Side-chain replacements in a minibinder against a Mov34/MPN/PAD-1 family protein

The target was a Mov34/MPN/PAD-1 family protein from Bacillales.

Target sequence: MLDHQYQLPSNHFLKITLNSYQVMKSFIQLEKNSCEAGGILVGRVLDESNNFIIDDVSSPMPTDHRRRNHFYRHPNGHQDFFDKKWGESKNTCFYLGEWHTHPEPSPYPSHIDFQTWRRLLKFPTQNISVLFFIILGTSQMKIWQGTNNNGAIRIELVAASKIDA

Starting minibinder: MSRADRKFIKKETPDGVEVEISINDNGNYELDVLAEDADELEDYLKENGVKEYKLKPVFDEDQPIPAIVVDRKRYRRAMKRLFGVS

Predicted complex (target, then binder):
Amino acid sequence: MLDHQYQLPSNHFLKITLNSYQVMKSFIQLEKNSCEAGGILVGRVLDESNNFIIDDVSSPMPTDHRRRNHFYRHPNGHQDFFDKKWGESKNTCFYLGEWHTHPEPSPYPSHIDFQTWRRLLKFPTQNISVLFFIILGTSQMKIWQGTNNNGAIRIELVAASKIDA
Amino acid sequence: MSRADRKFIKKETPDGVEVEISINDNGNYELDVLAEDADELEDYLKENGVKEYKLKPVFDEDQPIPAIVVDRKRYRRAMKRLFGVS
């Protein structure tokens, strides 16, 4: 996929900027003892078309909990990251979800990952009811779209792509 | 300035919605509210003359909660009337 653009259900798209992709890619768990990494997704919702652009991602913070096969995003640091982007966007950017890495080549979410995603979808914070969840394995990146339609939460795989060298 | 360094003032609407109010780095009000109370707070604000605002996430250990961002220059008089804030 050139420019990391993905077709979503209902003829909409998700785009990930090159900078956002490269930040996430820089944390893939290629080394034996590397820990999971992760952060938040920040970007734009294009009005009326429900198209999404991930413009920025946060990186792991000292307060995050990181193990070989576990990542917990602590609020500290990531809030300051969002608030900076909020100011830079003149109060228009969106929280679009979360990313993290897995040590296996083709990633799939754990039960804990699904529980976290459902919790994040329970209460929309910015009048949008869509979040994206990205997992980067060592060989593939996968993207899930989560939606909350009047309390009905659905999470579906919407993209799987090879991570280039 | 980090959000953690802000001064927060606890207030309550007449119907018992708890709100934490601070001034953000842009000089605007941020009203933090429990996620389940956000719609009620929005209704209260609209009914009392605060009709335009933005929504921002505040990241919590369990889940993001909403903050309502209110332009201070535009709504200072209303916010003083409703919550006693400067």
């Amino acid at each position: 996929m050139l420019d990391h653009q993905y077709q979503l259900p209902s003829n909409h798209f998700l785009k990930i900027t090159l900078n956002s992709y490269q930040v996430m890619k820089s944390f893939i768990q290629l080394e034996k003892n590397s820990c999971e990494a992760g952060g938040i997704l920040v970007g734009r919702v294009l009005d009326e078309s429900n198209n999404f652009i991930i413009d920025d991602v946060s990186s792991p913070m000292p307060t995050d909990h990181r193990r070989r096969n576990h990542f917990y995003r602590h609020p500290n640091g990531h809030q300051d990251f969002f608030d900076k982007k909020w100011g830079e966007s003149k109060n228009t950017c969106f929280y679009l979800g979360e990313w993290h890495t897995h040590p296996e080549p083709s990633p799939y979410p754990s039960h804990i990952d699904f529980q976290t995603w459902r919790r994040l979808l329970k209460f929309p914070t910015q009048n949008i009811s869509v979040l994206f969840f990205i997992i980067l394995g060592t060989s593939q990146m996968k993207i899930w779209q989560g939606t909350n339609n009047n309390g009905a939460i659905r999470i579906e795989l919407v993209a799987a792509s090879k991570i280039d060298a | 300035m980090s959000r953690a360094d802000r001064k927060f003032i606890k207030k309550e609407t007449p119907d018992g919605v708890e709100v934490e109010i601070s001034i953000n780095d842009n000089g605007n009000y941020e009203l933090d509210v429990l996620a389940e109370d956000a719609d009620e707070l929005e209704d209260y604000l609209k009914e009392n003359g605060v009709k335009e605002y933005k929504l921002k996430p505040v990241f919590d250990e369990d889940q993001p909660i909403p903050a309502i961002v209110v332009d201070r220059k535009r709504y200072r008089r209303a916010m003083k009337r409703l919550f006693g804030v400067s």

Every structure and outcome here came from a model's prediction, and none was measured in an experiment.

1. With L55I, the modelled complex seemed about as tightly bound as the starting design, which remained the incumbent, the best design so far. Leu55, on the binder's fourth strand, lay against target Gln126 and Asn127 and made a backbone hydrogen bond to Gln126. Isoleucine kept both interactions with Gln126 and let go of Asn127, so that last contact appeared dispensable.

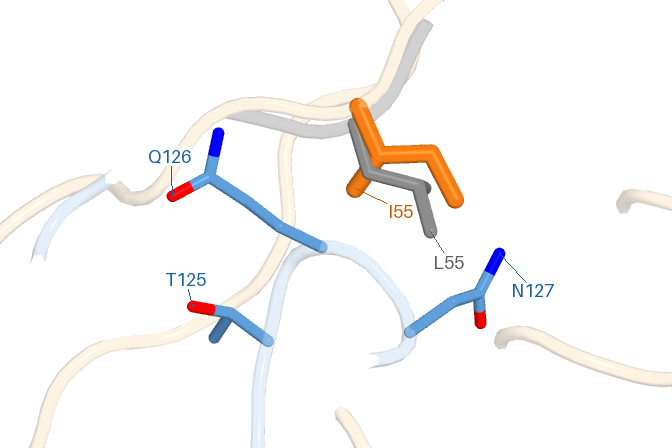
L55I is shown with target Thr125, Gln126 and Asn127, with the old side chain gray, the new one orange and the target's residues blue. Only one of the repeated predictions is pictured each time, with dashes for its possible hydrogen bonds; a bond that most other predictions lack is treated as absent in the text.

2. The thing to know about Q63Y is that it left the predicted interaction with the target essentially alone. Gln63, in a binder loop, rested against target Phe123, and tyrosine did the same. Offering that phenylalanine an aromatic partner brought no evident benefit, and the incumbent stayed.

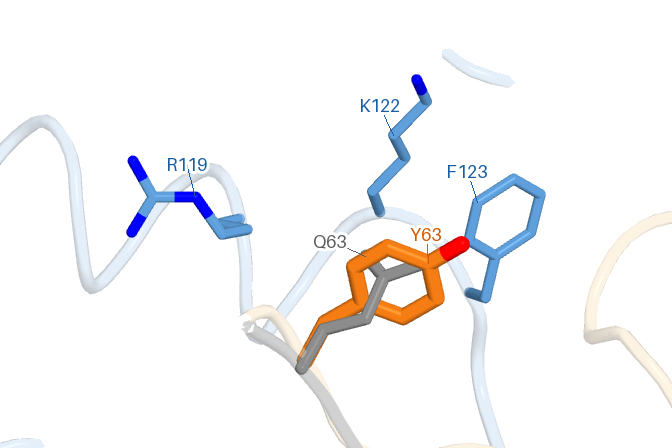
Q63Y is shown near target Arg119, Lys122 and Phe123.

3. With R3Q, the binder's predicted hold on the target loosened. Arg3, in the binder's N-terminal loop, had leaned on target Gln79, whereas glutamine only grazed Gln79, Asp80 and Asp83. The salt bridge from binder Arg6 to target Asp83 also disappeared. A long, positive side chain probably suited this acidic stretch of helix better than a shorter, neutral one, and Arg3 was retained.

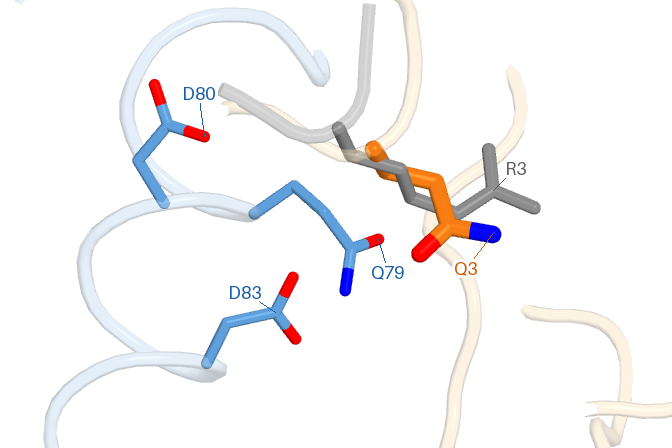
R3Q is shown beside target Gln79, Asp80 and Asp83.

4. When P64Y was made, binding was predicted to be far poorer. Pro64, in a binder loop, had sat against target Leu120. Tyrosine kept that contact, leaned on target Tyr95 and hydrogen-bonded to both Tyr95 and Arg73, but binder Leu55 lost its grip on target Gln126 and Asn127, backbone hydrogen bond included. Exchanging a compact, rigid residue for a bulky one may have shifted the binder enough to outweigh the local gains. The variant was dropped.

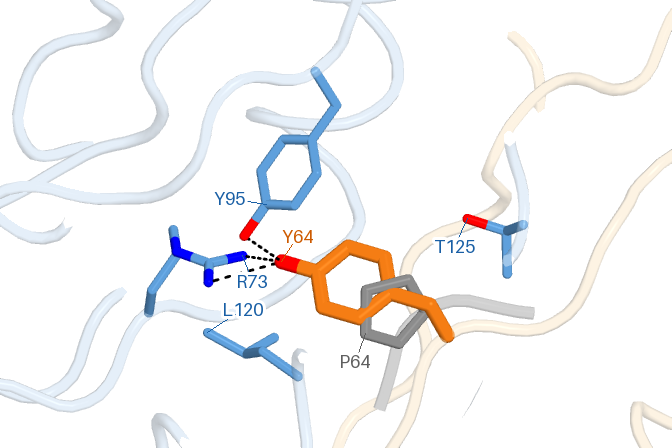
P64Y is shown among target Arg73, Tyr95, Leu120 and Thr125.

5. With S2R, the computed complex seemed about as tightly bound as the incumbent. Ser2, near the binder's N-terminus, only brushed target Asp80, and arginine did no more. A positive charge near an aspartate can form a salt bridge, but none appeared here, and serine stayed.

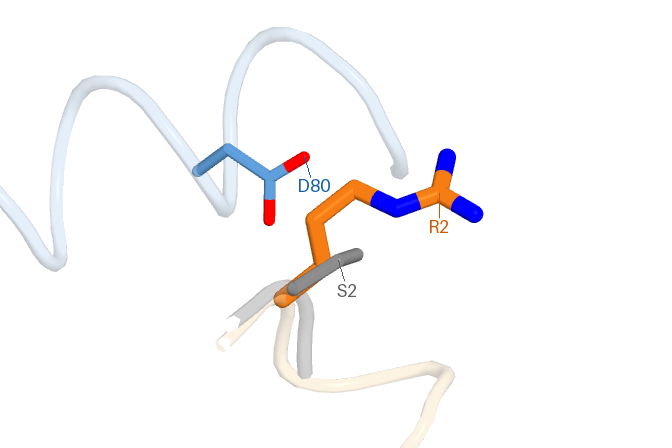
S2R is shown with target Asp80.

6. The point about P66F is that it weakened the predicted interaction. Pro66, on the binder's fifth strand, had scarcely reached target Thr125, while phenylalanine pressed against Thr125 and Gln126. Binder Phe59, Glu61 and Pro64 also gained contacts. However, binder Ala35 came away from target Phe123, and binder Leu55 lost both its packing and its backbone hydrogen bond with target Gln126. The ring may have been too large to fit without displacing its neighbours, and it was not kept.

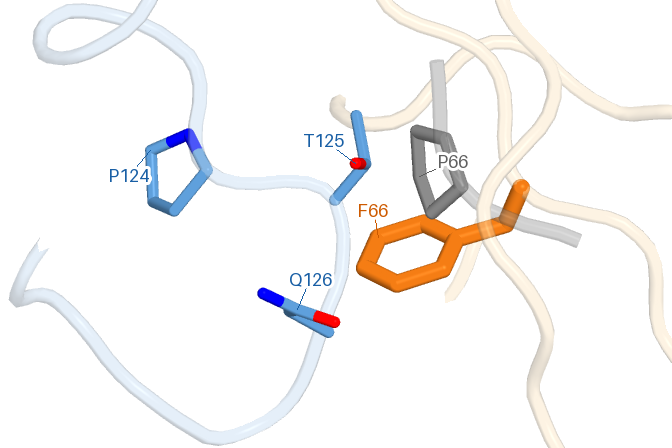
P66F is shown beside target Pro124, Thr125 and Gln126.

7. With F59S, the binder's modelled hold loosened greatly. Phe59, in a binder loop, had nestled among target Ile40, Pro75, Gln79, Phe82 and Tyr95, with a backbone hydrogen bond to Gln79. The variant could not be placed reliably on the target, so its contacts were unknown. Small, polar serine presumably could not fill this largely hydrophobic site, and the incumbent stood.

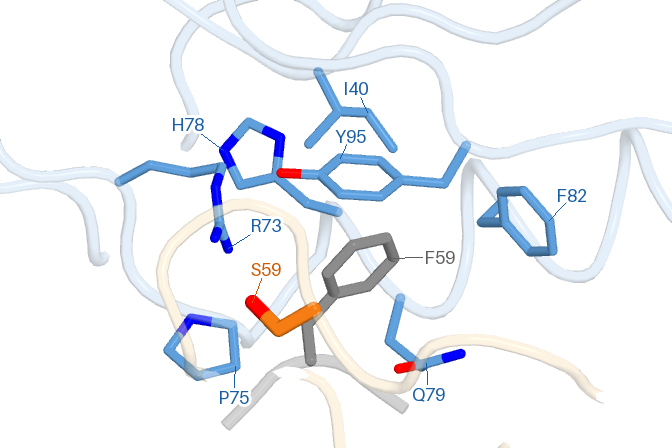
F59S is laid onto the earlier design's pose, among target Ile40, Pro75, Gln79, Phe82 and Tyr95.

8. When K56S was made, binding was expected to be much poorer. Lys56, on the binder's fourth strand, had stretched along target Phe82 and Trp86 and formed a salt bridge with Asp83. Serine reached only Trp86, and binder Leu55 lost its backbone hydrogen bond to target Gln126 and its contact with Asn127. Gains elsewhere, including hydrogen bonds from binder Asn26 and Lys54 to target Asn91, did not compensate. Lysine stayed, apparently valuable both for its hydrocarbon stem and for its charged tip.

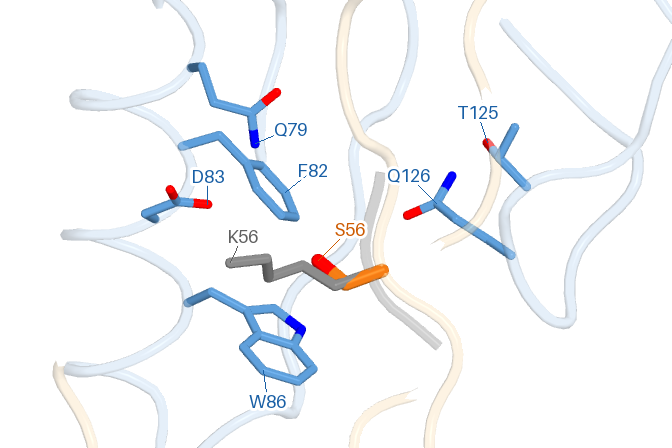
K56S is shown with target residues including Phe82, Asp83, Trp86 and Gln126.

9. With N26Q, the modelled complex seemed more tightly bound. Asn26, in a binder loop, had only skimmed target Trp86, Gly87 and Asn91. Glutamine hydrogen-bonded to Trp86 and Asn91, and binder Lys54 gained a hydrogen bond to the backbone of that same asparagine. The extra methylene probably brought the amide within reach of its partners. This variant became the incumbent, and Gln26 was carried forward.

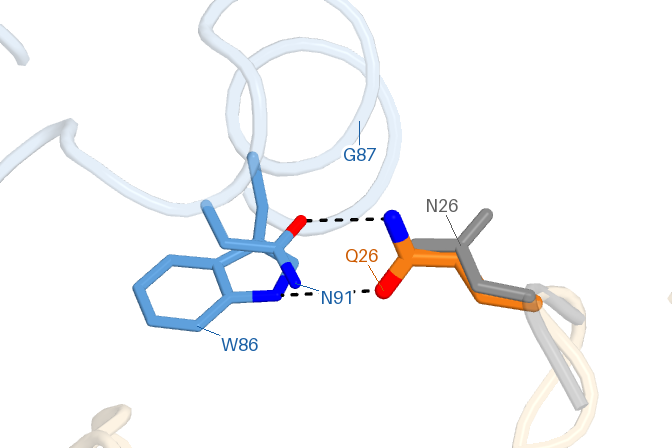
N26Q is shown beside target Trp86, Gly87 and Asn91.

10. The thing to know about F59L is that it left the predicted interaction much as it was. Like phenylalanine, leucine contacted target Ile40, Gln79 and Tyr95 and made the backbone hydrogen bond to Gln79. It gave up target Pro75 and Phe82 and picked up His78. Set beside the serine result, this suggested that the site needed hydrophobic bulk but not necessarily a ring. The incumbent kept Phe59.

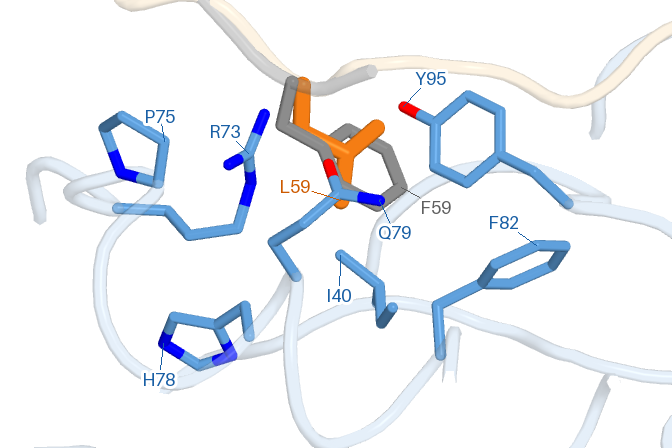
F59L is shown among target Ile40, Pro75, His78, Gln79, Phe82 and Tyr95.

11. With Q26I, the binder's computed hold on the target loosened. Glutamine's hydrogen bonds to target Trp86 and Asn91 gave way to a glancing contact with Asn91. Isoleucine's side chain is shorter and cannot hydrogen-bond, which likely made it a poor partner for this polar spot. Gln26 remained.

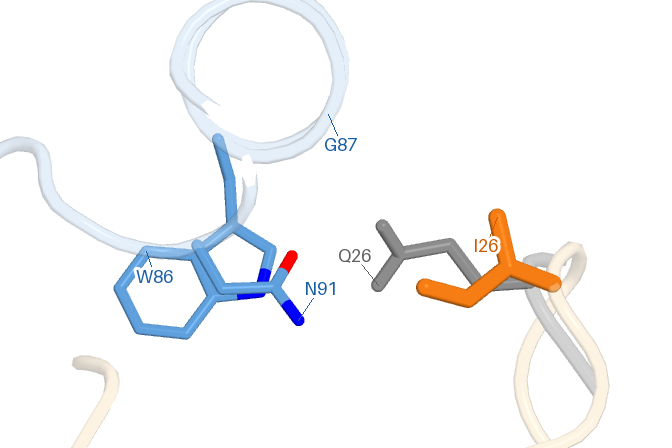
Q26I is shown with target Trp86, Gly87 and Asn91.

12. When L55Q was made, binding was predicted to be comparable. Glutamine preserved the backbone hydrogen bond to target Gln126, added a bond to that residue's backbone, and lay against Thr125 and Gln126 while releasing Asn127. Elsewhere, binder Lys54 settled against target Asn91, but binder Gln26 lost its bond to target Trp86 and binder Glu36 left target Phe123. The gains and losses may have cancelled, and the incumbent was unchanged.

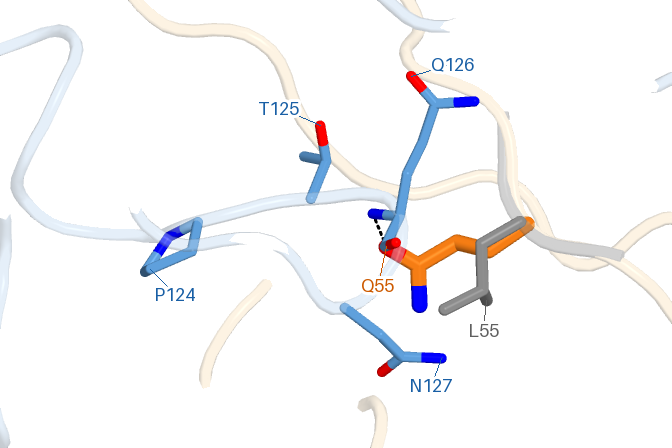
L55Q is shown alongside target Pro124, Thr125, Gln126 and Asn127.

13. With E61R, the modelled complex seemed about as tightly bound as before. In the incumbent, binder loop residue Glu61 made a backbone hydrogen bond to target Tyr72. Arginine merely brushed target Pro75, and binder Glu36 lost contact with target Phe123. Since even reversing the charge made little difference, this position probably contributed little in that design. Glutamate stayed.

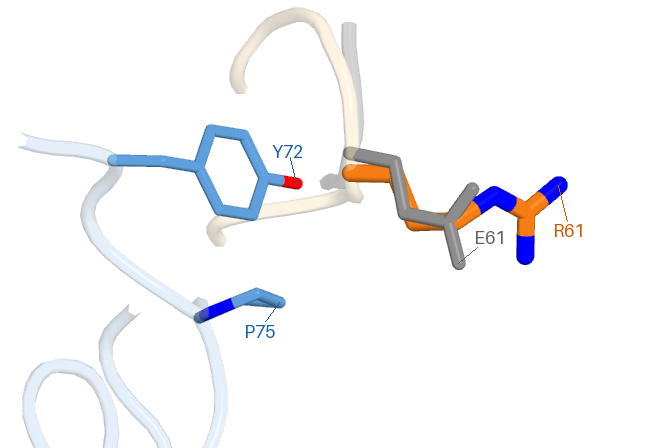
E61R is shown near target Tyr72 and Pro75.

14. The point about D62H is that it left the computed interaction essentially alone. Asp62, in the same binder loop, made a backbone hydrogen bond to target Arg119, and histidine preserved it. A bond made through the main chain need not depend on the side chain, which plausibly explained the tolerance. The replacement was not adopted.

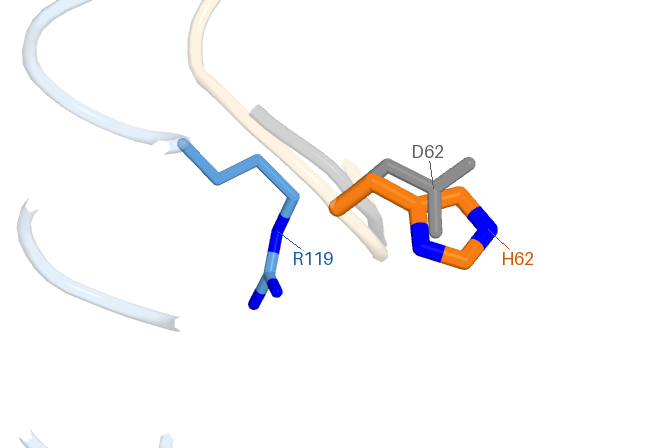
D62H is shown with target Arg119.

15. With V69P, the binder's predicted hold loosened sharply. Val69, on the binder's fifth strand, made only marginal contact with target Trp86 in the incumbent, too little to explain such a loss. No trustworthy arrangement of the variant complex emerged. Proline lacks a backbone amide hydrogen and restricts the chain's shape, so it may have disrupted the binder's own sheet. Valine was retained.

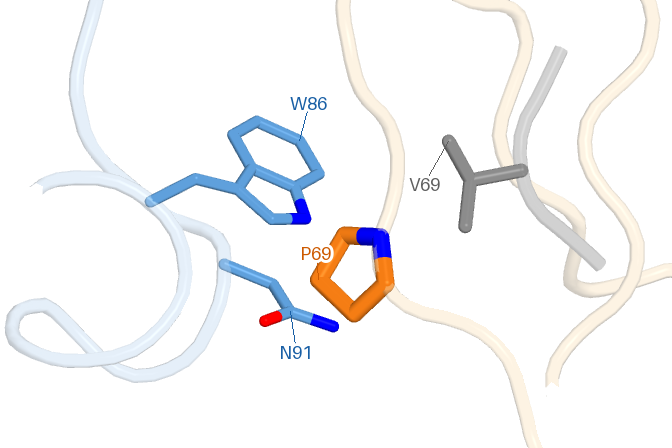
V69P is laid onto the earlier design's pose, near target Trp86 and Asn91.

16. When P66V was made, binding was predicted to be better. Valine settled against target Thr125, which proline had hardly reached. Binder Lys54 gained packing with target Asn91, binder Phe59 met target His78, and binder Glu61 gained a hydrogen bond to target Tyr72. Hydrogen bonds from binder Gln26, Leu55 and Asp62 to target Trp86, Gln126 and Arg119, respectively, were lost. Valine suits strands and probably fitted where phenylalanine had been too bulky, since Leu55 still rested on Gln126. This variant, carrying Gln26 and Val66, became the incumbent.

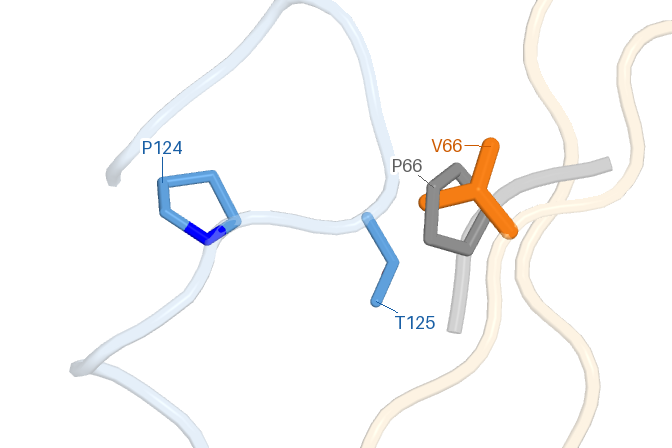
P66V is shown beside target Pro124 and Thr125.

17. With Q26H, the modelled complex seemed more loosely bound. Binder Gln26 had hydrogen-bonded to target Asn91, whereas histidine only grazed target Gly87. Binder Lys54 also lost its packing against Asn91 and its bond to that residue's backbone. Histidine can form hydrogen bonds, but its ring apparently could not match the placement of glutamine's flexible amide. The incumbent stood.

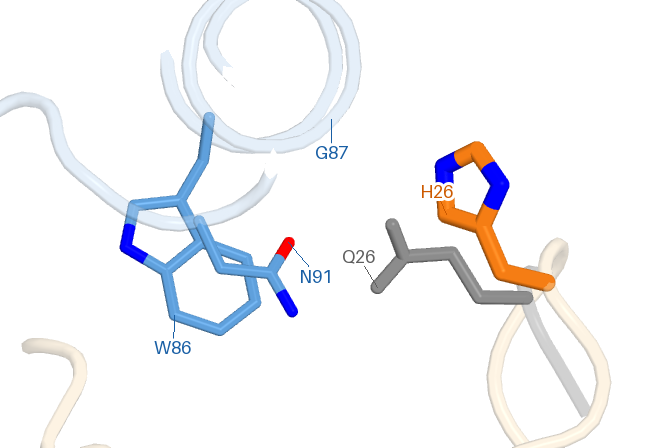
Q26H is shown near target Trp86, Gly87 and Asn91.

The best design overall combined N26Q and P66V. It was predicted to bind far better than the starting design, and its interface was modelled with confidence.

Final sequence: MSRADRKFIKKETPDGVEVEISINDQGNYELDVLAEDADELEDYLKENGVKEYKLKPVFDEDQPIVAIVVDRKRYRRAMKRLFGVS

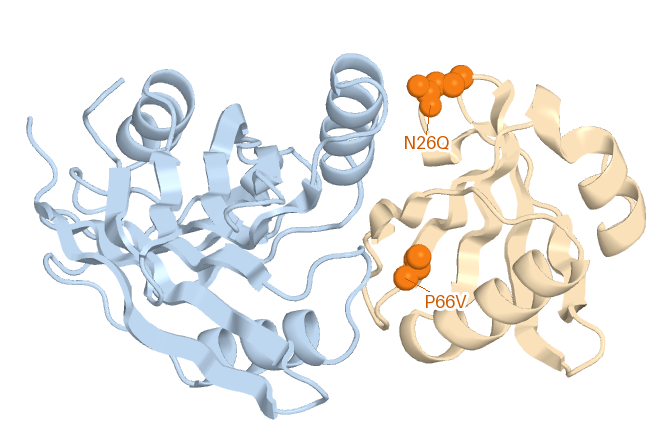
The whole final complex is shown with the target pale blue, the binder pale orange and the side chains changed by N26Q and P66V as orange spheres.

So what did this target want? At the centre, the predictions favored a substantial hydrophobic side chain at binder position 59, phenylalanine or leucine, against target Ile40, Gln79 and Tyr95. They also favored lysine at position 56, spanning target Phe82 and Trp86 and pairing with Asp83. Between them, binder Pro57 contacted target Gln79, Phe82, Tyr95 and Gln126, although no replacement tested its importance.

Around that centre, the predictions favored arginine at binder position 3 beside the target's acidic helix, glutamine at 26 to reach target Asn91, and compact valine at 66 against target Thr125. The bond to Asn91 seemed to matter more than the one from Gln26 to target Trp86, which could be lost without evident harm. Binder positions 2, 55, 61, 62 and 63 tolerated the replacements tried but gained nothing clear from them.

The predictions disfavored serine at binder position 56 or 59, glutamine at 3, isoleucine or histidine at 26, and proline in the strand at 69. They also disfavored large aromatic rings at 64 and 66, where new local contacts came with losses elsewhere in the interface.